User: What is the target, and where does the binder sit?

Model: It is adenosylcobinamide kinase/adenosylcobinamide-phosphate guanylyltransferase from Alkalicoccus, an enzyme of vitamin B12 synthesis. The site spans the target's C-terminal strands and a neighboring helix. Every structure and outcome here is computed, with no experimental measurement behind it.

User: The target sequence is MHVVIGGAFAGKRAYIKELYPEAVWIEPGSNIHNTTARKIVITGIESWLRQGYGYKDFWNWLTQAGEKSNVILIIEEMGQGIVPIDKEERRLRDENGWISQRAVKEAAVVDYIWHGLAQRWKEE

The starting 64-residue minibinder is SKEEILEELAKFLAKQGTNDEEFRAKLKKRIESMSEGEAEYFAEELKEEIREARKYYGFSEDEN

In silico complex, binder last:
Amino acid sequence: MHVVIGGAFAGKRAYIKELYPEAVWIEPGSNIHNTTARKIVITGIESWLRQGYGYKDFWNWLTQAGEKSNVILIIEEMGQGIVPIDKEERRLRDENGWISQRAVKEAAVVDYIWHGLAQRWKEE
Amino acid sequence: SKEEILEELAKFLAKQGTNDEEFRAKLKKRIESMSEGEAEYFAEELKEEIREARKYYGFSEDEN
Repeated sequence: MHVVIGGAFAGKRAYIKELYPEAVWIEPGSNIHNTTARKIVITGIESWLRQGYGYKDFWNWLTQAGEKSNVILIIEEMGQGIVPIDKEERRLRDENGWISQRAVKEAAVVDYIWHGLAQRWKEE
Repeated sequence: SKEEILEELAKFLAKQGTNDEEFRAKLKKRIESMSEGEAEYFAEELKEEIREARKYYGFSEDEN
């Protein structure tokens, strides 16, 4: 699994499109049994979490996706420091954090993107 | 100077992960497009962000 991390406007999508022009872009919960793509880009985690899904739902689906295809995972940084007052925003931050920290730990390749610059932090 | 800023930043980044020639060329181009004051601010902001992000994701500063 290749994890690509950065803020909303860091340039993650452009970076991934350059590396994997053939990859198919899907959202969490997509029907992976009908895909023939060797490489998939998973995007839209925040939007999917806002639908009421969580870390366990994500990881169960991701495990199945990873059995069939090479996974590229886009991680949006959802802010650090100030804890949101709104309960839903706190839940989203926590759920995204658990997904992100585990994804980095399990990934073979981790890139961090900042202002269009990509640094490789992990390569196994 | 901007050259010193680039050298210091490249040294910091080499402790974090693999920096290839393409990455270093892009970083140099980015700094050359700035004033010295802008480059100093950019370099300090980048270092702080990387330190915090690496700590959050469980990468050690002391080993790199």

What happens when the binder takes Q16T, L46Y and Y57E?

Model: Q16 grazes target Q119 and W121, L46 rests on target W114, and Y57 covers target I5, S100 and V104. Predicted binding is essentially unchanged, so the start remains the parent sequence. Y46 and E57 add hydrogen bonds to target Q119 and S100 respectively, perhaps offsetting binder E49's lost bond to target Y112.

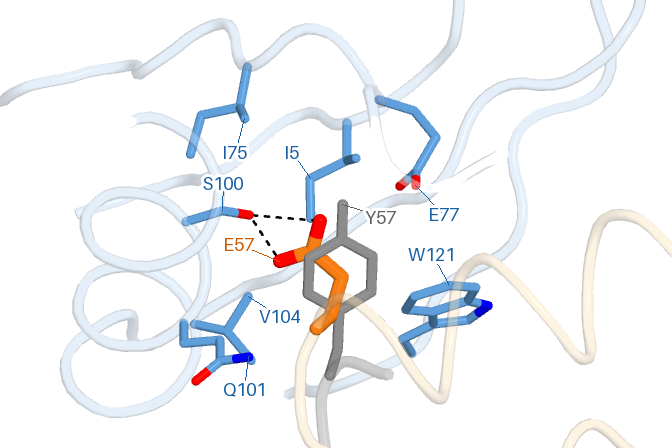
Y57E near target I5, S100 and V104, with the old side chain gray, the new one orange and target residues blue. Here and below, any dashes link polar atoms that lie close in one sampled model; the text follows the consensus of the predictions, so the two can differ.

User: What about Q16M, A53K and R54L?

Model: Besides the marginal Q16, these replace A53, against target Y112 and W121, and R54, also on W121. Predicted affinity holds level, and the parent sequence stays. K53 forms a salt bridge with target E77 and L54 still meets W121, but backbone hydrogen bonds to target Q119 and R120 disappear.

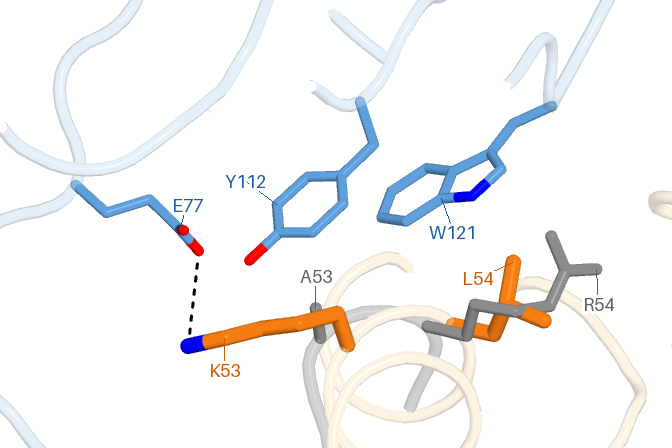
A53K and R54L with target E77, Y112 and W121.

User: And K26E, R30E and Y57K?

Model: K26 lies on target L117, R30 brushes target H115, and Y57 covers the patch around target V104. The mutant shows a large predicted loss and is discarded. With no reliable pose, neither the charge reversals nor the missing ring can be singled out.

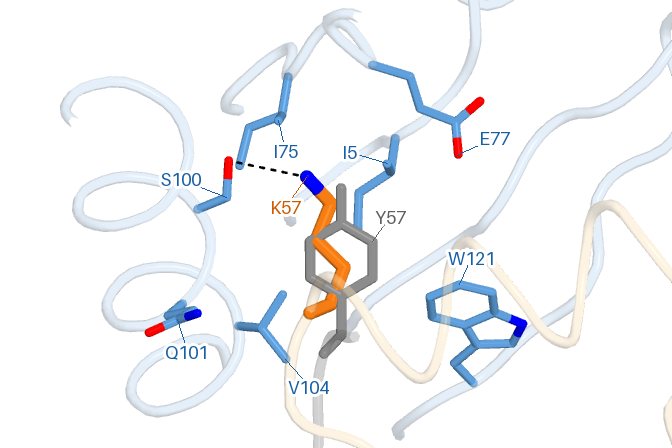
Y57K near target I5, S100 and V104.

User: How do Q16D, L27I and Y56E fare?

Model: Q16 is peripheral and L27 only skims target L117, while Y56 contacts target Q80 and Q101. Predicted binding is weaker, so these are dropped. The placement is uncertain, though a glutamate at 56 might be unwelcome near target E77.

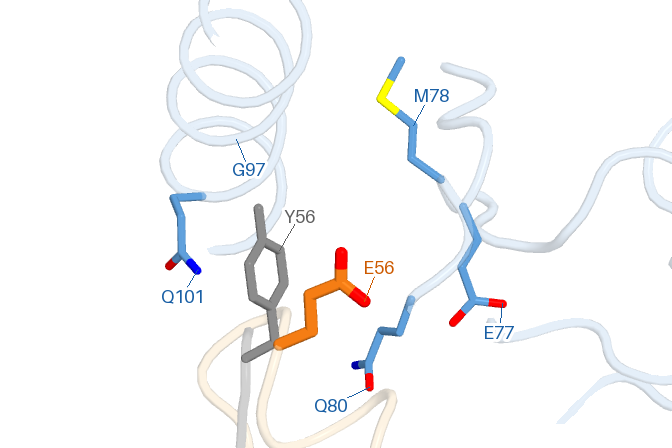
Y56E with target E77, Q80 and Q101.

User: What does Y56F do?

Model: Y56 lies against target Q80 and Q101, its backbone hydrogen bonding to Q101. Predicted affinity is higher, and this mutant becomes the parent sequence. F56 keeps that bond and trades Q80 for target G97. Losing the hydroxyl probably lets the ring settle against the helix, where glycine leaves room.

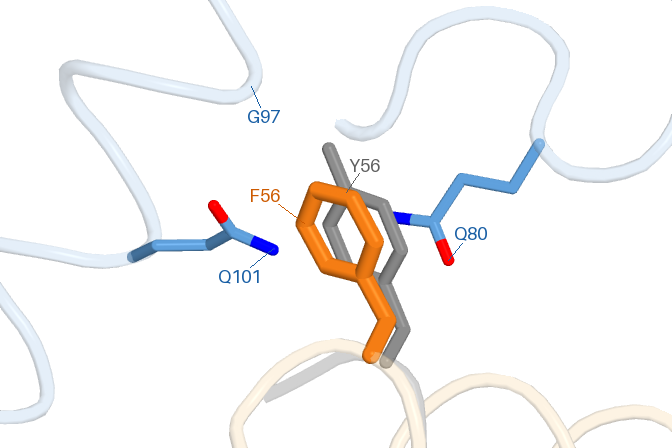
Y56F among target Q80, G97 and Q101.

User: What about L13K, R30L and Y57F?

Model: L13 touches target W114 and bonds through its backbone to target Q119. R30 skims target H115, and Y57 sits by target S100 and V104. The result is a predicted loss, and the parent sequence stands. F57 keeps its contacts and L30 meets H115, but K13 hardly reaches Q119 and binder T18 loses its backbone bond to target R120. Loosening along that strand may be responsible.

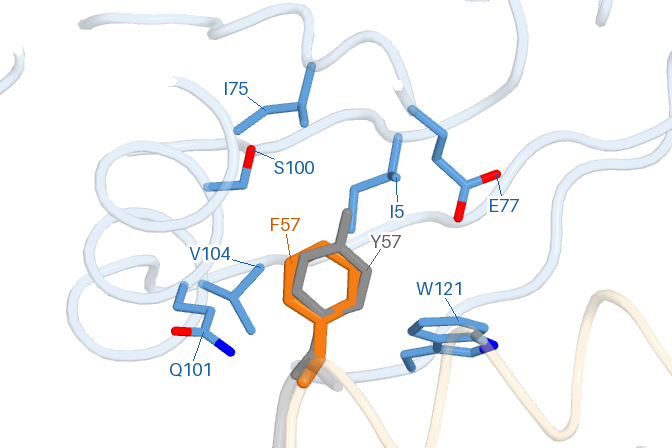
Y57F near target I5, S100, Q101 and V104.

User: And F42M, L46D and R54Q?

Model: F42, L46 and R54 lean on target H115, W114 and W121, respectively. Predicted affinity is lower, so none is kept. M42 makes no lasting contact, and backbone bonds to target Q119 and R120 vanish. D46 and Q54 retain their partners, though aspartate is probably a poor cover for a tryptophan ring.

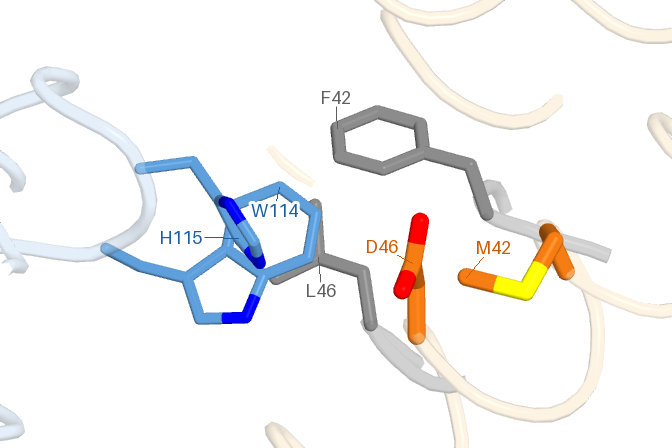
L46D and F42M beside target W114 and H115.

User: How about L13F, T18V and E32L?

Model: L13 and T18 supply the backbone bonds to target Q119 and R120, while E32 has no regular partner. Predicted binding is stronger, and all three enter the parent sequence. F13 and V18 both pack against Q119, binder D20 now bonds to the R120 backbone, and binder R30 and F42 reach target L117. The gain may come from this reseating, with no single substitution isolated.

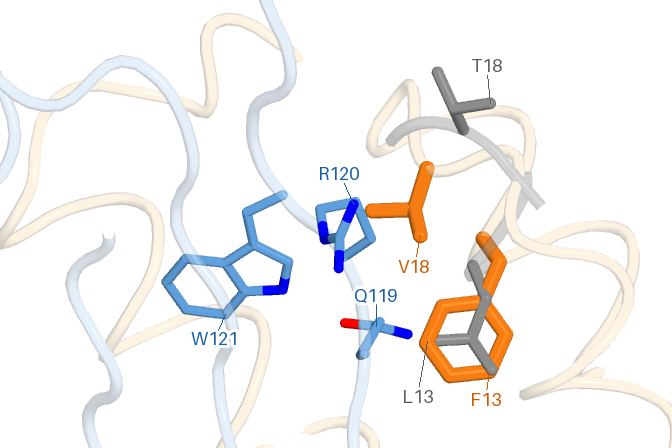
T18V and L13F by target Q119, R120 and W121, with the old binder laid onto the new pose.

User: What follows from R30K, L46H and A53F?

Model: R30 now bonds to the backbone of target H115 and touches L117. L46 covers target W114, and A53 fits against target Y112 and W121. Predicted affinity is far lower, and the mutant is set aside. No dependable pose emerges. A rigid ring at 53 might crowd a spot that accepted flexible lysine.

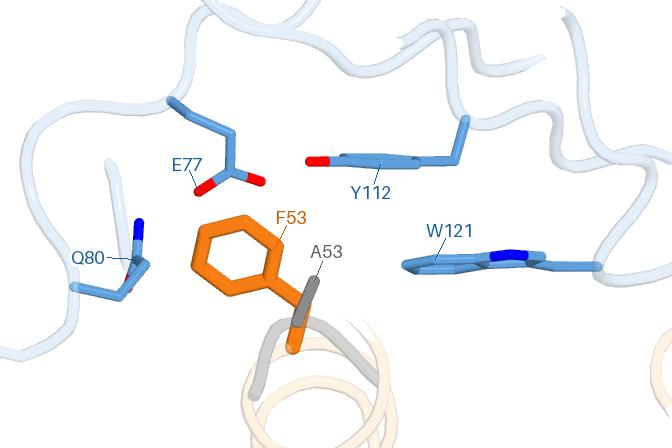
A53F near target Y112 and W121.

User: What about K15R, F42T and I50T?

Model: K15 has no stable target contact, F42 spans target W114, H115 and L117, and I50 touches target Y112. Together they bring a predicted gain and are carried forward. T42 keeps only W114, and T50 hydrogen bonds to target Q119. Binder E49 leaves target Y112 and the like-charged E77 and bonds to W114. Better polar pairing plausibly outweighs the lost packing.

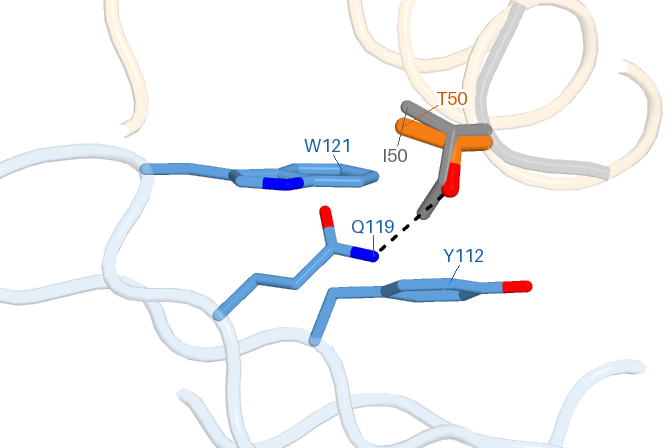
I50T with target Y112, Q119 and W121.

User: And L27R with R30E?

Model: Both original residues rest on target L117, and R30 also bonds to the target H115 backbone. Predicted binding is much weaker, so the parent sequence is retained. The pose is unreliable, but glutamate cannot donate arginine's hydrogen bond, and a charge at 27 probably suits L117 poorly.

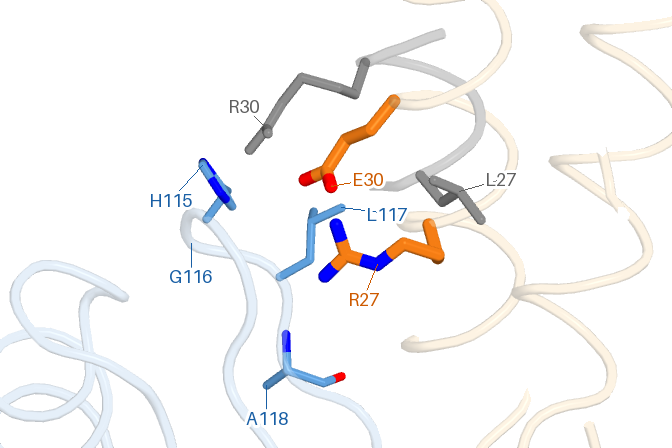
R30E and L27R near target H115 and L117, with the mutant laid onto the earlier design's pose.

User: How do R54F, Y57K and F59R turn out?

Model: All three original residues touch target W121. Y57 and F59 also share target V104, and F59 reaches target K122. A large predicted loss rules this mutant out. No convincing pose forms, possibly because two positive charges replace rings on a largely hydrophobic patch.

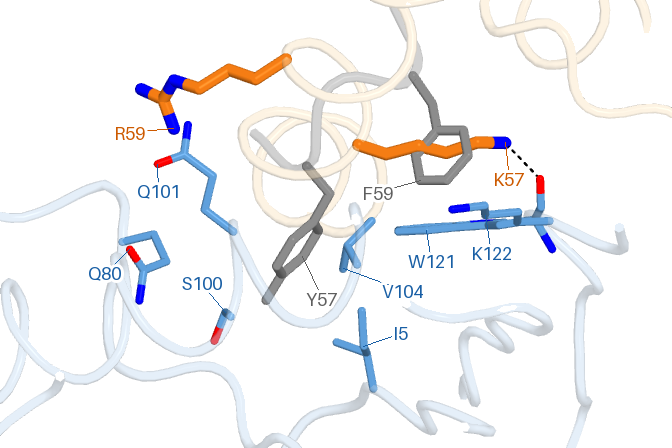
Y57K and F59R around target V104, W121 and K122.

User: What do R24M and E45R do?

Model: R24 has no persistent target contact, and E45 lies on target W114. Predicted affinity rises, making this the parent sequence. M24 stays off the target, R45 only grazes W114, and binder V18 leaves target Q119. These contacts do not explain the gain.

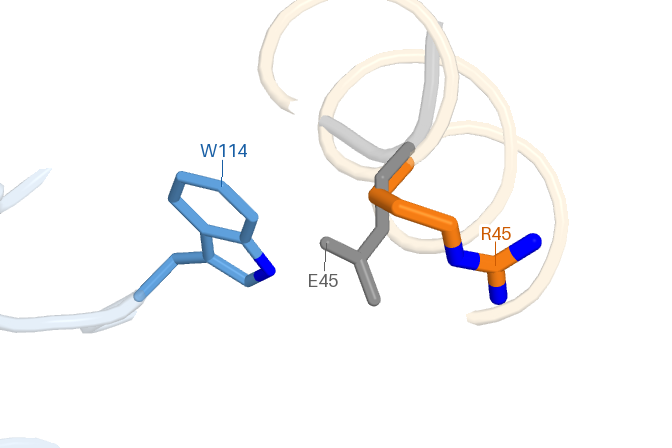
E45R beside target W114.

User: What about R54L alone?

Model: R54 lies against target W121. Predicted binding is far weaker, and arginine stays. L54 still touches W121, but binder T50 loses its bond to target Q119. Arginine may help position this helix, yet R54L was tolerated earlier alongside A53K and Q16M, so its importance seems to depend on context.

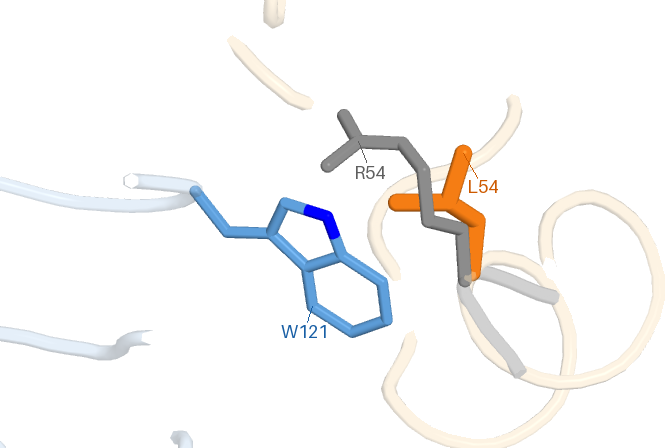
R54L against target W121.

User: And F59Y?

Model: F59 contacts target V104, W121 and K122. Predicted affinity is about the same, leaving the parent sequence in place. Y59 loses K122 but keeps the other two, suggesting that either ring can cover the hydrophobic pair.

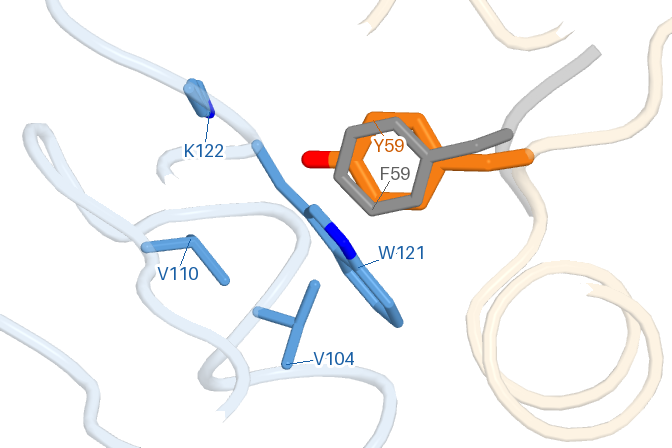
F59Y with target V104, W121 and K122.

User: How about T50I, R54M and F56Y?

Model: T50 bonds to target Q119, R54 rests on target W121, and F56 on target Q101. This mutant binds more weakly in the prediction and is not adopted. I50 swaps the hydrogen bond for packing on target Y112 and W121, M54 keeps W121, and Y56 returns to target Q80. Undoing the earlier substitutions at 50 and 56 may contribute, as may losing the arginine.

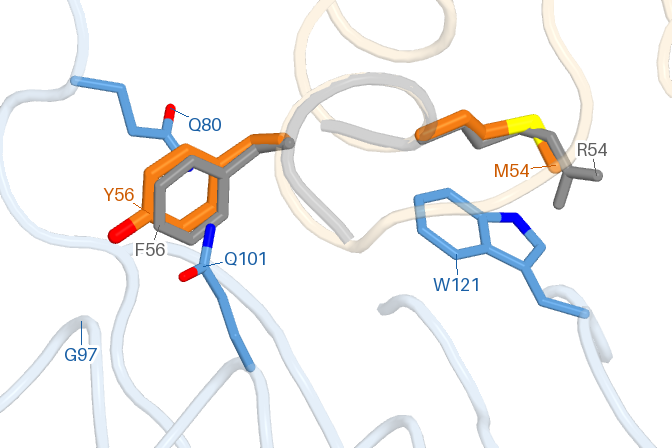
F56Y and R54M with target Q80, G97, Q101 and W121.

User: What of L27S, R54E and F59V?

Model: L27 covers target L117, R54 meets target W121, and F59 spans target V104, W121 and K122. The predicted loss is large, and the parent sequence is unchanged. There is no trustworthy pose, but smaller side chains at 27 and 59 would likely uncover both hydrophobic patches.

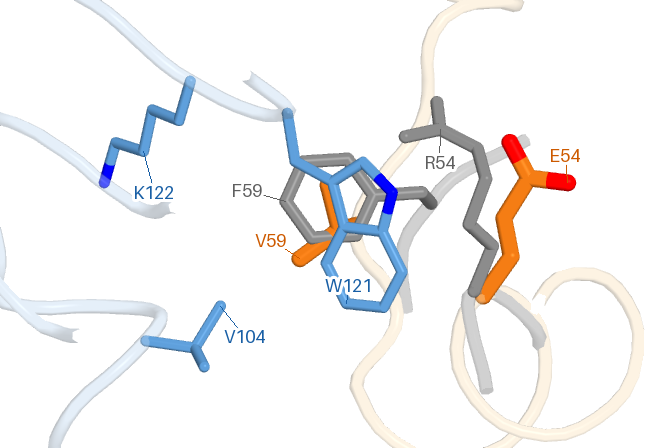
F59V and R54E near target V104, W121 and K122.

User: Which design is best overall?

Model: It carries L13F, K15R, T18V, R24M, E32L, F42T, E45R, I50T and Y56F. Its predicted binding is far stronger than the start's, with a confidently modelled interface.

Its sequence is SKEEILEELAKFFARQGVNDEEFMAKLKKRILSMSEGEAEYTAERLKEETREARKFYGFSEDEN

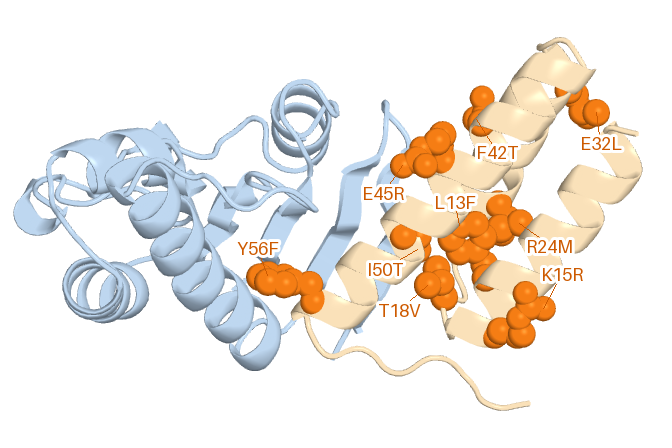
The final complex, target pale blue and binder pale orange, with side chains that differ from the start as orange spheres.

User: What does this target want from a binder?

Model: The predictions favor hydrophobic cover edged with hydrogen bonds. Binder F56 lies on target Q101, where it does better than tyrosine. Binder Y57 and an aromatic at 59 cover target V104 and W121, with A53 and R54 also against W121. Binder T42, L46 and E49 surround target W114, while binder F13, F23 and L27 cover the strand from target L117 to Q119. Binder D20, R30 and T50 supply hydrogen bonds to target R120, H115 and Q119, respectively.

The predictions disfavor leucine at binder position 54 in this final setting. More tentatively, since these came with other substitutions, they argue against lysine at 57, glutamate at 30, a bulky ring at 53, and charged or small residues at 27 and 59.